A nanobody against a YCII-related domain-containing protein

A glutamate sits in a loop just beyond a helix of the target, a YCII-related domain-containing protein from unclassified Austwickia, placing a negative charge beside a patch of aromatic and aliphatic side chains. All structures and binding changes described here are computed predictions, not laboratory measurements.

Target sequence: MPFYAVQYTYTDDAQALEAGRPAHRDYIRSFVEPGLLRASGPYPGADPDSALLIFKADSEKIVQDIIENDPFTRDHLIARHSIHEWRPLIGVFADELDD

Starting nanobody: DVQLVESGGGLVQAGGSLRVSCAASGRTSDIQAMGWFRQAPGKEREFVAAIHWVGNITYYADSVKGRFTISRDSAKNTVYLQMNSLKPEDTAVYYCAAIPPYSGFRLSDPSSYNYWGQGTQVTVSS

The predicted pose of the binder on its target:
Amino acid sequence: MPFYAVQYTYTDDAQALEAGRPAHRDYIRSFVEPGLLRASGPYPGADPDSALLIFKADSEKIVQDIIENDPFTRDHLIARHSIHEWRPLIGVFADELDD
Amino acid sequence: DVQLVESGGGLVQAGGSLRVSCAASGRTSDIQAMGWFRQAPGKEREFVAAIHWVGNITYYADSVKGRFTISRDSAKNTVYLQMNSLKPEDTAVYYCAAIPPYSGFRLSDPSSYNYWGQGTQVTVSS
């Protein structure tokens, strides 16, 4: 099961982001227990505001589906995102790599 | 409101198979995930399996992993639990439950689920 690094770059609508953040956080948390969301958090001090999400999923398609259904995506609060397959060869996730 | 109706329970011999289903009706746009819980006499309700609407991502209790399969028919708003290699300790009332959008804390936590069915009895004889 591959890992994926996802970066969000948010729009500059701070009021809409604050209003939508609880729904976004609840949505993202729903993938923790199944083991898909490995880490998520903002880059402190970044301009524009941005965040990193680390997924472990069977395919990039699943990660894309997760992003497309994010409340922030549906409310047009994500200006852009990227998805990259990521191999954590060194660190605490290294033992979770499938060959 | 969402209404959940389980069906397919019954009596089966150990080692056998049974499929239960849960049909959702009403405000089905209010569903983000559905799950199965079970309760044996004198025990607390325990998590069995769940399926998330996004990506059809499945999650199982360790006690059923590899034996049970949860699946979904999105056209019918119905989930199924295929139970194989049944054991007497699988005997319980099986409850279907649903989580509305954006309230997913933990799929295994019954307090995360806002909607519950009436339950269907599964009895596994030795």

Numbering runs sequentially along each chain and follows no antibody scheme. At the start, the target's Glu33 meets Tyr59 of the binder's CDR2 loop and Arg106, Leu107 and Ser108 of CDR3. The binder's His52, Val54 and Ile57 gather around target Phe31. Each mutant is built on the baseline, the best design up to that point, and compared with it.

Against the starting baseline, p.Gln32Asn/p.Ile57Met/p.Tyr59Arg/p.Arg106Lys sharply lowers predicted affinity. Binder Ile57 originally lies against target Phe31, Pro34, Leu36 and Ile62, while Tyr59 covers target Glu33 and Pro34. The mutant cannot be placed reliably, so the responsible swap is unknown.

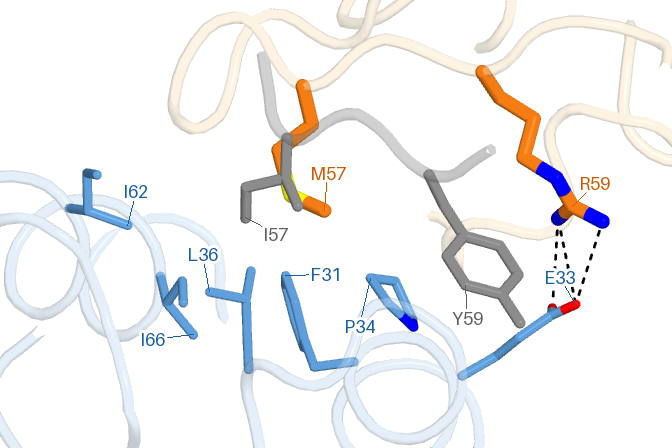
The swaps p.Ile57Met/p.Tyr59Arg, with old side chains gray, new ones orange, and target residues including Phe31, Glu33 and Pro34 blue. Here and below, any dashes link polar atoms that lie close in one sampled model; the text goes by what most predictions agree on, which may be fewer bonds.

The pair p.Val54Trp/p.Tyr102Trp greatly weakens modelled binding, leaving no dependable pose. Binder Val54 is surrounded by target Tyr27, Phe31, Asp65, Ile66 and Asn69, where an indole may be too large, although the other tryptophan could contribute.

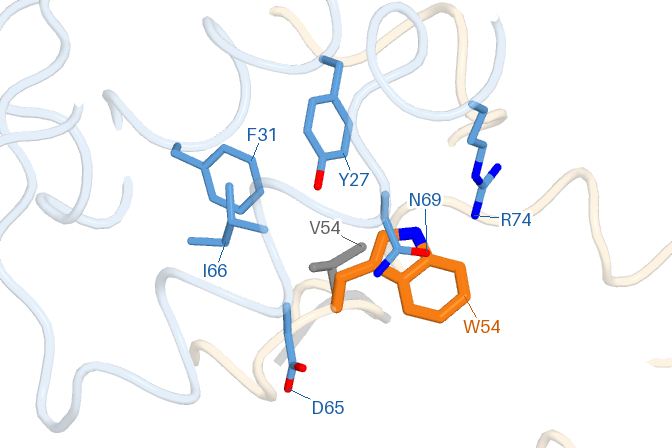
The swap p.Val54Trp among target Tyr27, Phe31, Asp65, Ile66 and Asn69.

For p.Tyr102Gly/p.Arg106Lys, computed binding strength grows, and this mutant becomes the baseline. Binder Tyr102 gives up its contact with target Ala23 and Pro71, and the glycine only grazes target Asp26. The new lysine scarcely reaches target Glu33, with which arginine forms a salt bridge. These diminished contacts do not explain the gain.

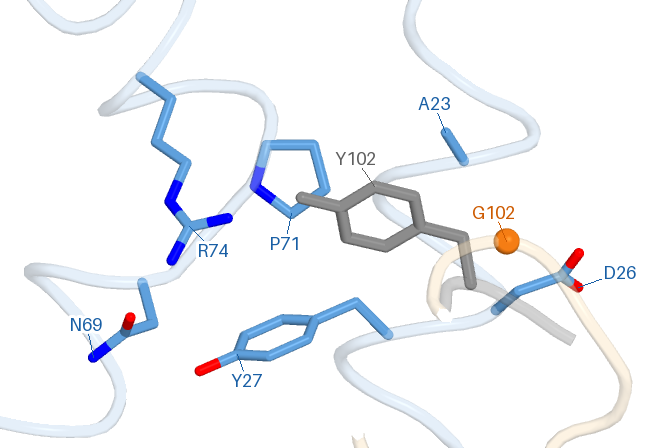
The swap p.Tyr102Gly near target Ala23, Asp26 and Pro71.

Relative to this baseline, p.His52Asp/p.Ile57Trp/p.Phe105Ile/p.Leu107Phe lowers expected affinity steeply, and no trustworthy complex emerges. Binder His52 normally hydrogen-bonds to target Ser30 and touches Phe31. A carboxylate beside that ring may be costly, but three nonpolar contact residues also change shape.

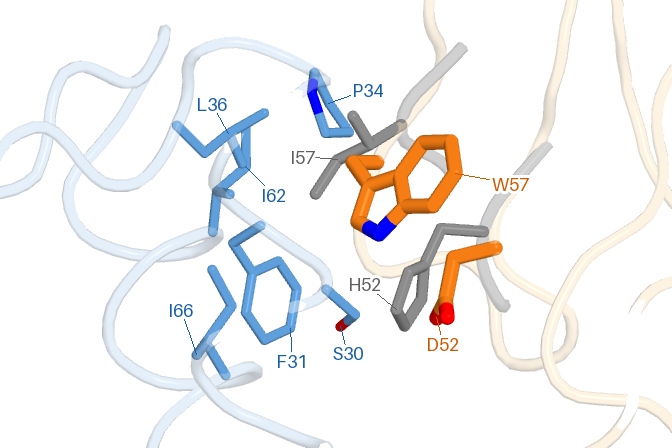
The swaps p.His52Asp/p.Ile57Trp beside target Ser30, Phe31 and Pro34.

The set p.Tyr59Asp/p.Lys106Tyr/p.Leu107Ser/p.Ser108Arg severely weakens predicted binding and leaves the pose uncertain. All four original residues meet target Glu33. Aspartate could repel that glutamate, and serine lacks the hydrocarbon surface that leucine offers target Pro34.

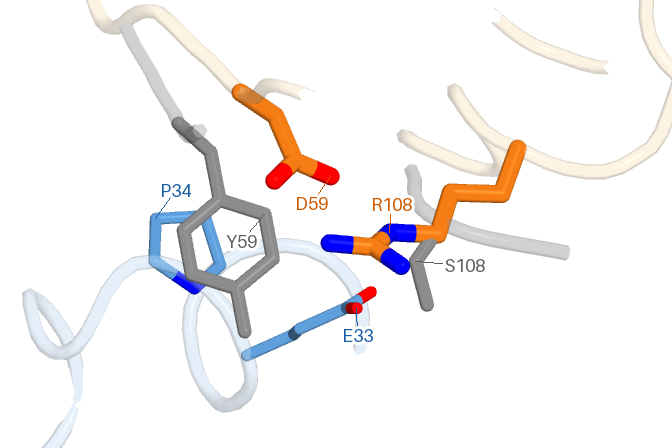
The swaps p.Tyr59Asp/p.Ser108Arg at target Glu33 and Pro34.

For p.Gln32His/p.Met34Val/p.His52Met/p.Gly55Ala, modelled binding strength grows, and all four swaps are kept. Where glutamine only brushes target Ser30, binder His32 in CDR1 hydrogen-bonds to it and rests on target Tyr27. Binder Met52 trades a hydrogen bond to Ser30 for packing and still touches target Phe31. Binder Ala55 adds a methyl against target Ile62, while the new valine makes no lasting contact. Fuller coverage of the helices plausibly helps, though no swap is isolated.

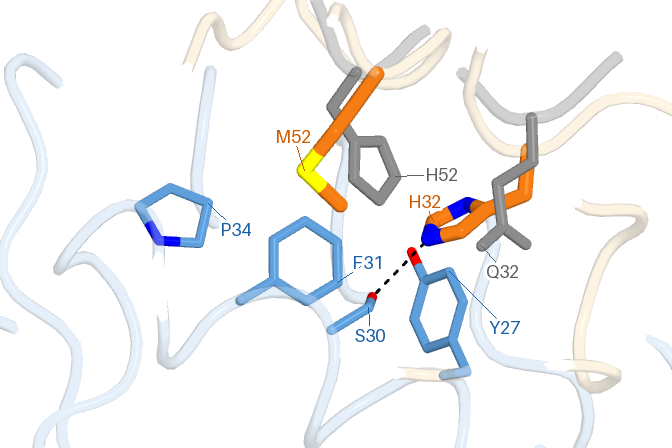
The swaps p.Gln32His/p.His52Met near target Tyr27, Ser30 and Phe31.

Against the updated baseline, p.Tyr59Asn/p.Lys106His sharply lowers computed affinity. Asparagine hardly reaches target Glu33 and Pro34, which the tyrosine covers, whereas binder position 106 touches Glu33 only faintly either way. Loss of the broad ring is the likelier cause.

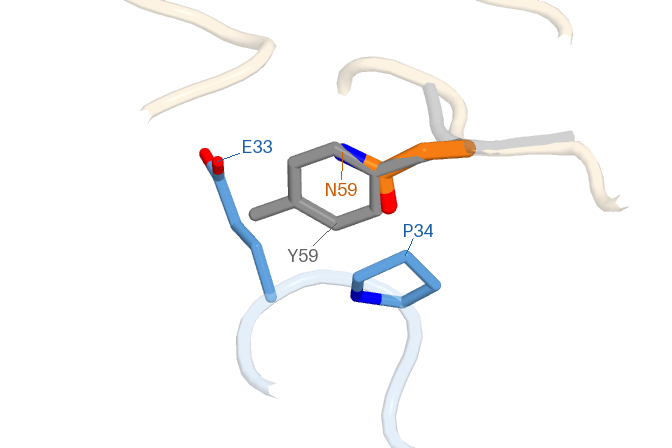
The swap p.Tyr59Asn beside target Glu33 and Pro34.

The pair p.Ala55Ile/p.Tyr59His greatly weakens expected binding. Binder Ile55 leaves target Ile62 for Phe31, Asp65 and Ile66, and binder Val54 loses those same partners, suggesting that the larger neighbor crowds it out. Histidine preserves packing on target Glu33 and Pro34 and adds a hydrogen bond to the Glu33 backbone, but may still share the blame.

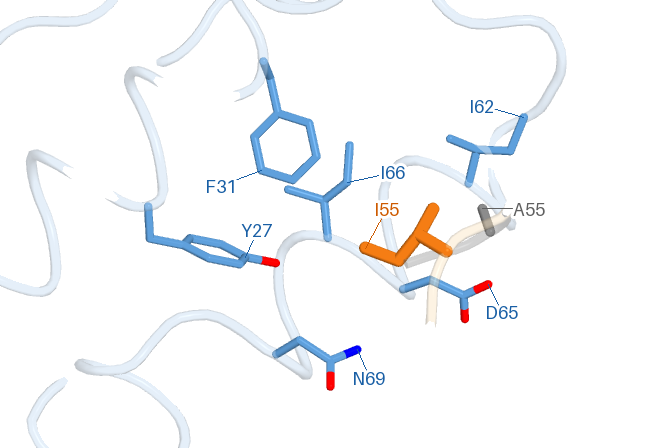
The swap p.Ala55Ile among target Phe31, Ile62, Asp65 and Ile66.

For p.Trp53Ser/p.Pro101Lys, predicted binding strength grows, giving a new baseline. Neither original residue touches the target steadily, nor does the serine, and binder Lys101 approaches the like charge of target Arg74. Binder His32 gains packing on target Ser30, but contacts at the swapped positions leave the improvement unexplained.

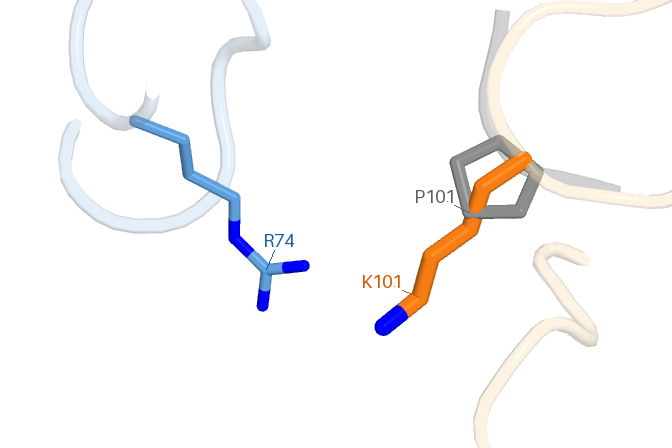
The swap p.Pro101Lys near target Arg74.

From that baseline, p.Lys106Tyr/p.Leu107Ile lowers modelled affinity. Tyrosine keeps the contact with target Glu33 and adds Arg29. Isoleucine retains the backbone hydrogen bond to Glu33 and packs against it as well as target Pro34. Removing a positive charge beside the glutamate, or moving the aliphatic branch, may outweigh the added contact.

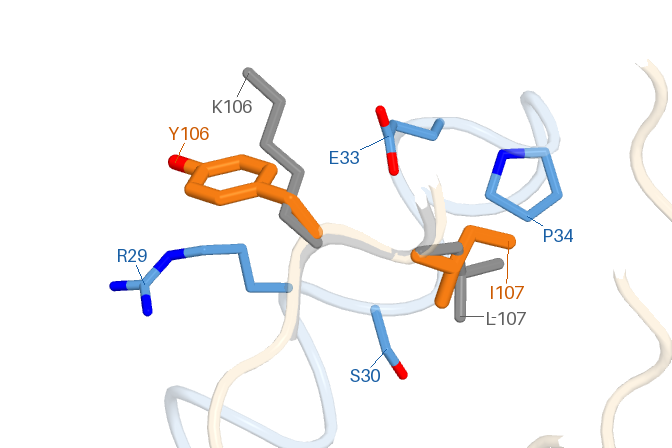
The swaps p.Lys106Tyr/p.Leu107Ile at target Arg29, Glu33 and Pro34.

The pair p.His32Asn/p.Ile57Met severely weakens computed binding. Asparagine loses the histidine's hold on target Tyr27 and Ser30, and methionine keeps target Leu36 but loses Phe31 and Pro34. The nanobody shifts, drawing its Val54 off target Tyr27 and Phe31. A new salt bridge from binder Lys101 to target Asp65 apparently cannot compensate.

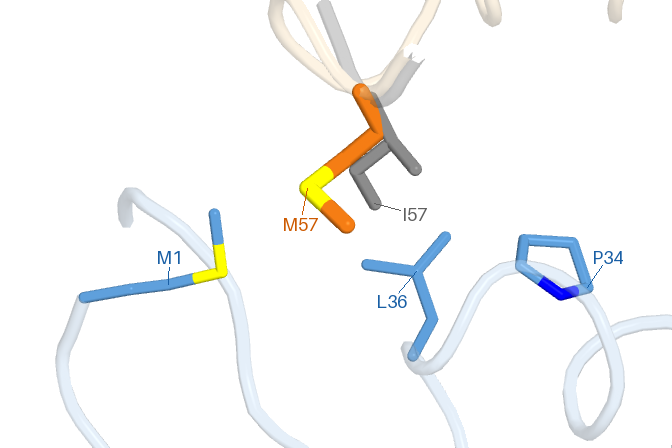
The swap p.Ile57Met near target Pro34 and Leu36, with the old binder laid onto the new pose.

For p.Phe105Arg/p.Lys106His, predicted binding strength persists at about the same level, and the baseline stands. Binder Phe105 lies along target Asp26, Arg29 and Ser30. Arginine still packs against the first two and gains a backbone-to-backbone hydrogen bond with Ser30, perhaps offsetting repulsion from Arg29. Binder position 106 moves from target Glu33 to Arg29.

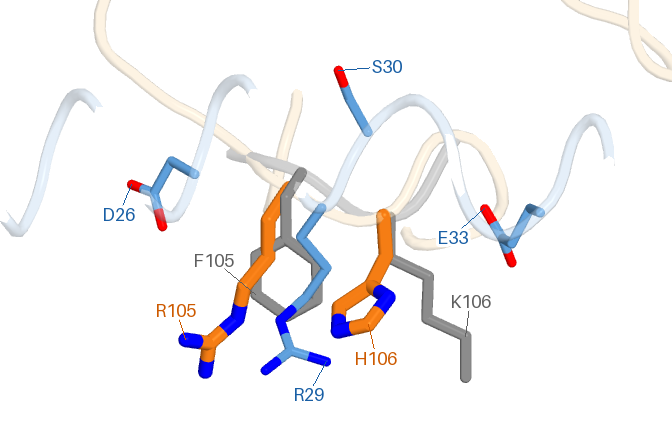
The swaps p.Phe105Arg/p.Lys106His along target Asp26, Arg29, Ser30 and Glu33.

Compared with the baseline, p.His32Val/p.Thr58Asp/p.Tyr59Arg/p.Leu107Trp lowers expected affinity steeply, with no reliable placement. Valine cannot reproduce the histidine's hydrogen bond to target Ser30, and the tyrosine and leucine against target Pro34 are both replaced, so several causes are possible.

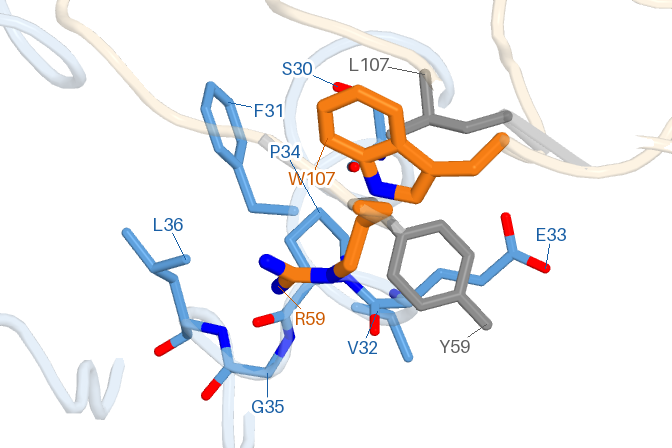
The swaps p.Tyr59Arg/p.Leu107Trp near target Glu33 and Pro34, with the mutant laid onto the earlier pose.

The set p.Val54Glu/p.Tyr59Trp/p.Lys101Val/p.Leu107Ile greatly weakens modelled binding. The new contacts are uncertain, but one suspect is the glutamate, which would bring negative charge into the valine's largely nonpolar niche beside target Asp65.

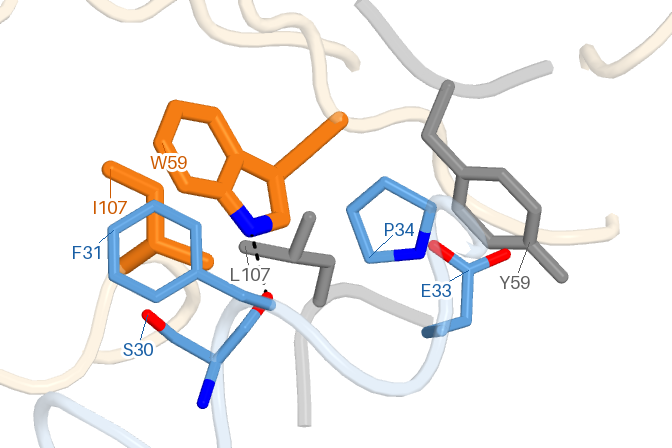
The swaps p.Tyr59Trp/p.Leu107Ile near target Glu33 and Pro34.

For p.Ser103Thr/p.Ser108Lys, computed binding strength shrinks sharply. Binder Ser108 hydrogen-bonds to target Glu33 through both backbone and side chain, and lysine substitutes a salt bridge. Binder position 103 stays peripheral, while binder His32 loses target Ser30. Serine's short, directional bonds may position the nanobody better than a flexible charge does.

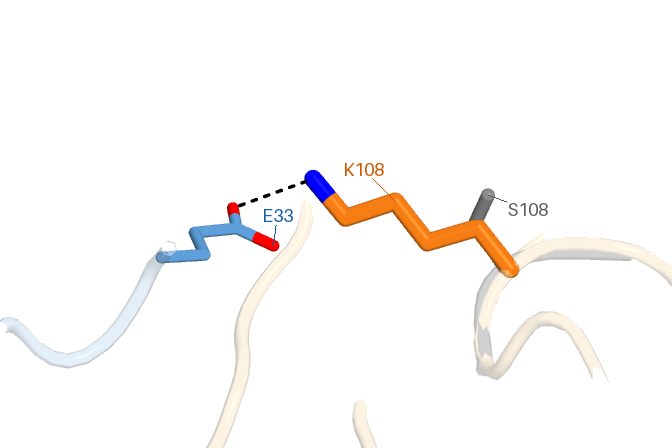
The swap p.Ser108Lys at target Glu33, with the old binder laid onto the new pose.

Against the same baseline, p.Ile57Phe/p.Thr58Pro greatly lowers predicted affinity. Phenylalanine retains target Pro34 and Leu36 but misses Phe31, and proline drops the threonine's faint contact with Pro34. The flat ring may fit poorly, or proline may distort the backbone beside it.

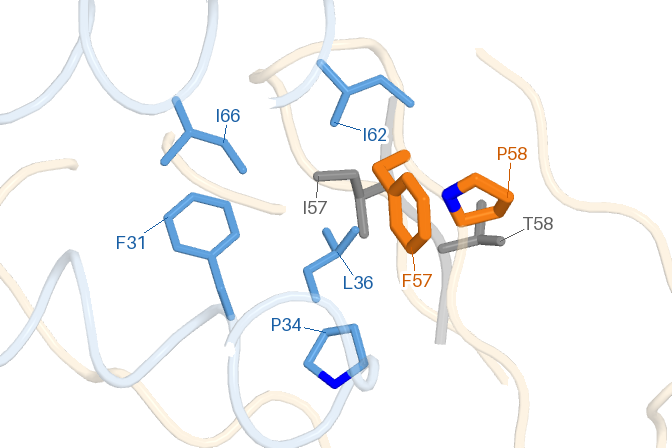
The swaps p.Ile57Phe/p.Thr58Pro beside target Phe31, Pro34 and Leu36.

The pair p.Lys101Ala/p.Leu107Ser severely weakens expected binding and yields no credible pose. Serine would lose much of the leucine's packing on target Pro34. However, binder Lys101 belongs to an earlier gain, so its removal may also matter.

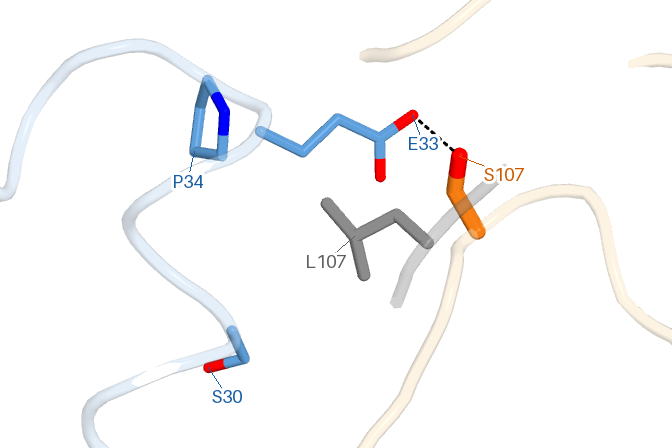
The swap p.Leu107Ser near target Ser30, Glu33 and Pro34.

For p.Ser103Tyr/p.Ser108Arg, modelled binding strength shrinks drastically, and the arrangement is uncertain. Arginine removes the hydroxyl that bonds to target Glu33, echoing the lysine mutant, though a bulky tyrosine near target Asp26 could also interfere.

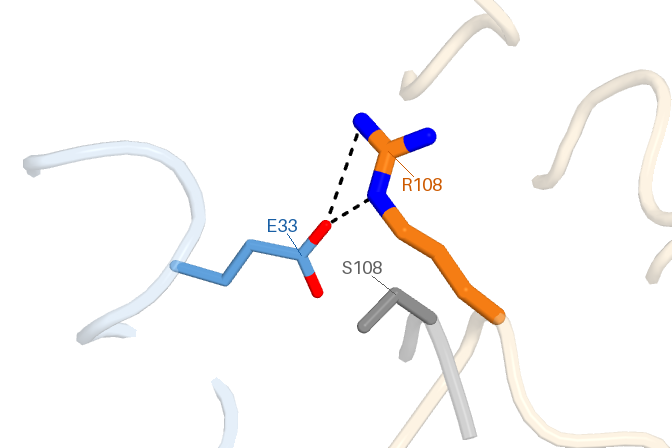
The swap p.Ser108Arg beside target Glu33.

The best design overall carries p.Gln32His/p.Met34Val/p.His52Met/p.Trp53Ser/p.Gly55Ala/p.Pro101Lys/p.Tyr102Gly/p.Arg106Lys. It is predicted to bind far better than the start, with a confidently modelled interface.

Final sequence: DVQLVESGGGLVQAGGSLRVSCAASGRTSDIHAVGWFRQAPGKEREFVAAIMSVANITYYADSVKGRFTISRDSAKNTVYLQMNSLKPEDTAVYYCAAIPKGSGFKLSDPSSYNYWGQGTQVTVSS

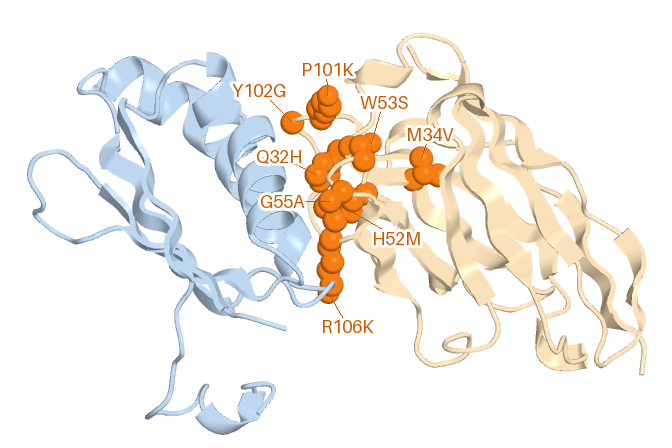
The final complex, with the target pale blue, the binder pale orange, and side chains that differ from the start as orange spheres.

For this target, the predictions favor a binder that covers Phe31 and its neighbors with modest nonpolar side chains: Met52, Val54, a small Ala55 and a branched Ile57. Binder His32 adds a ring against target Tyr27 and a hydrogen bond to Ser30. At the target's Glu33 and Pro34, they favor the binder's aromatic Tyr59, aliphatic Leu107 and small, hydrogen-bonding Ser108, with Lys106 alongside. Binder positions 105 and 106 tolerate some change, and position 102 needs no ring.

The predictions disfavor bulk or charge at binder position 54, bulk at 55, replacement of Ile57, Tyr59 or Leu107, and long cations at 108, even though these complement the glutamate's charge. Because every mutant combines swaps, each preference remains an inference.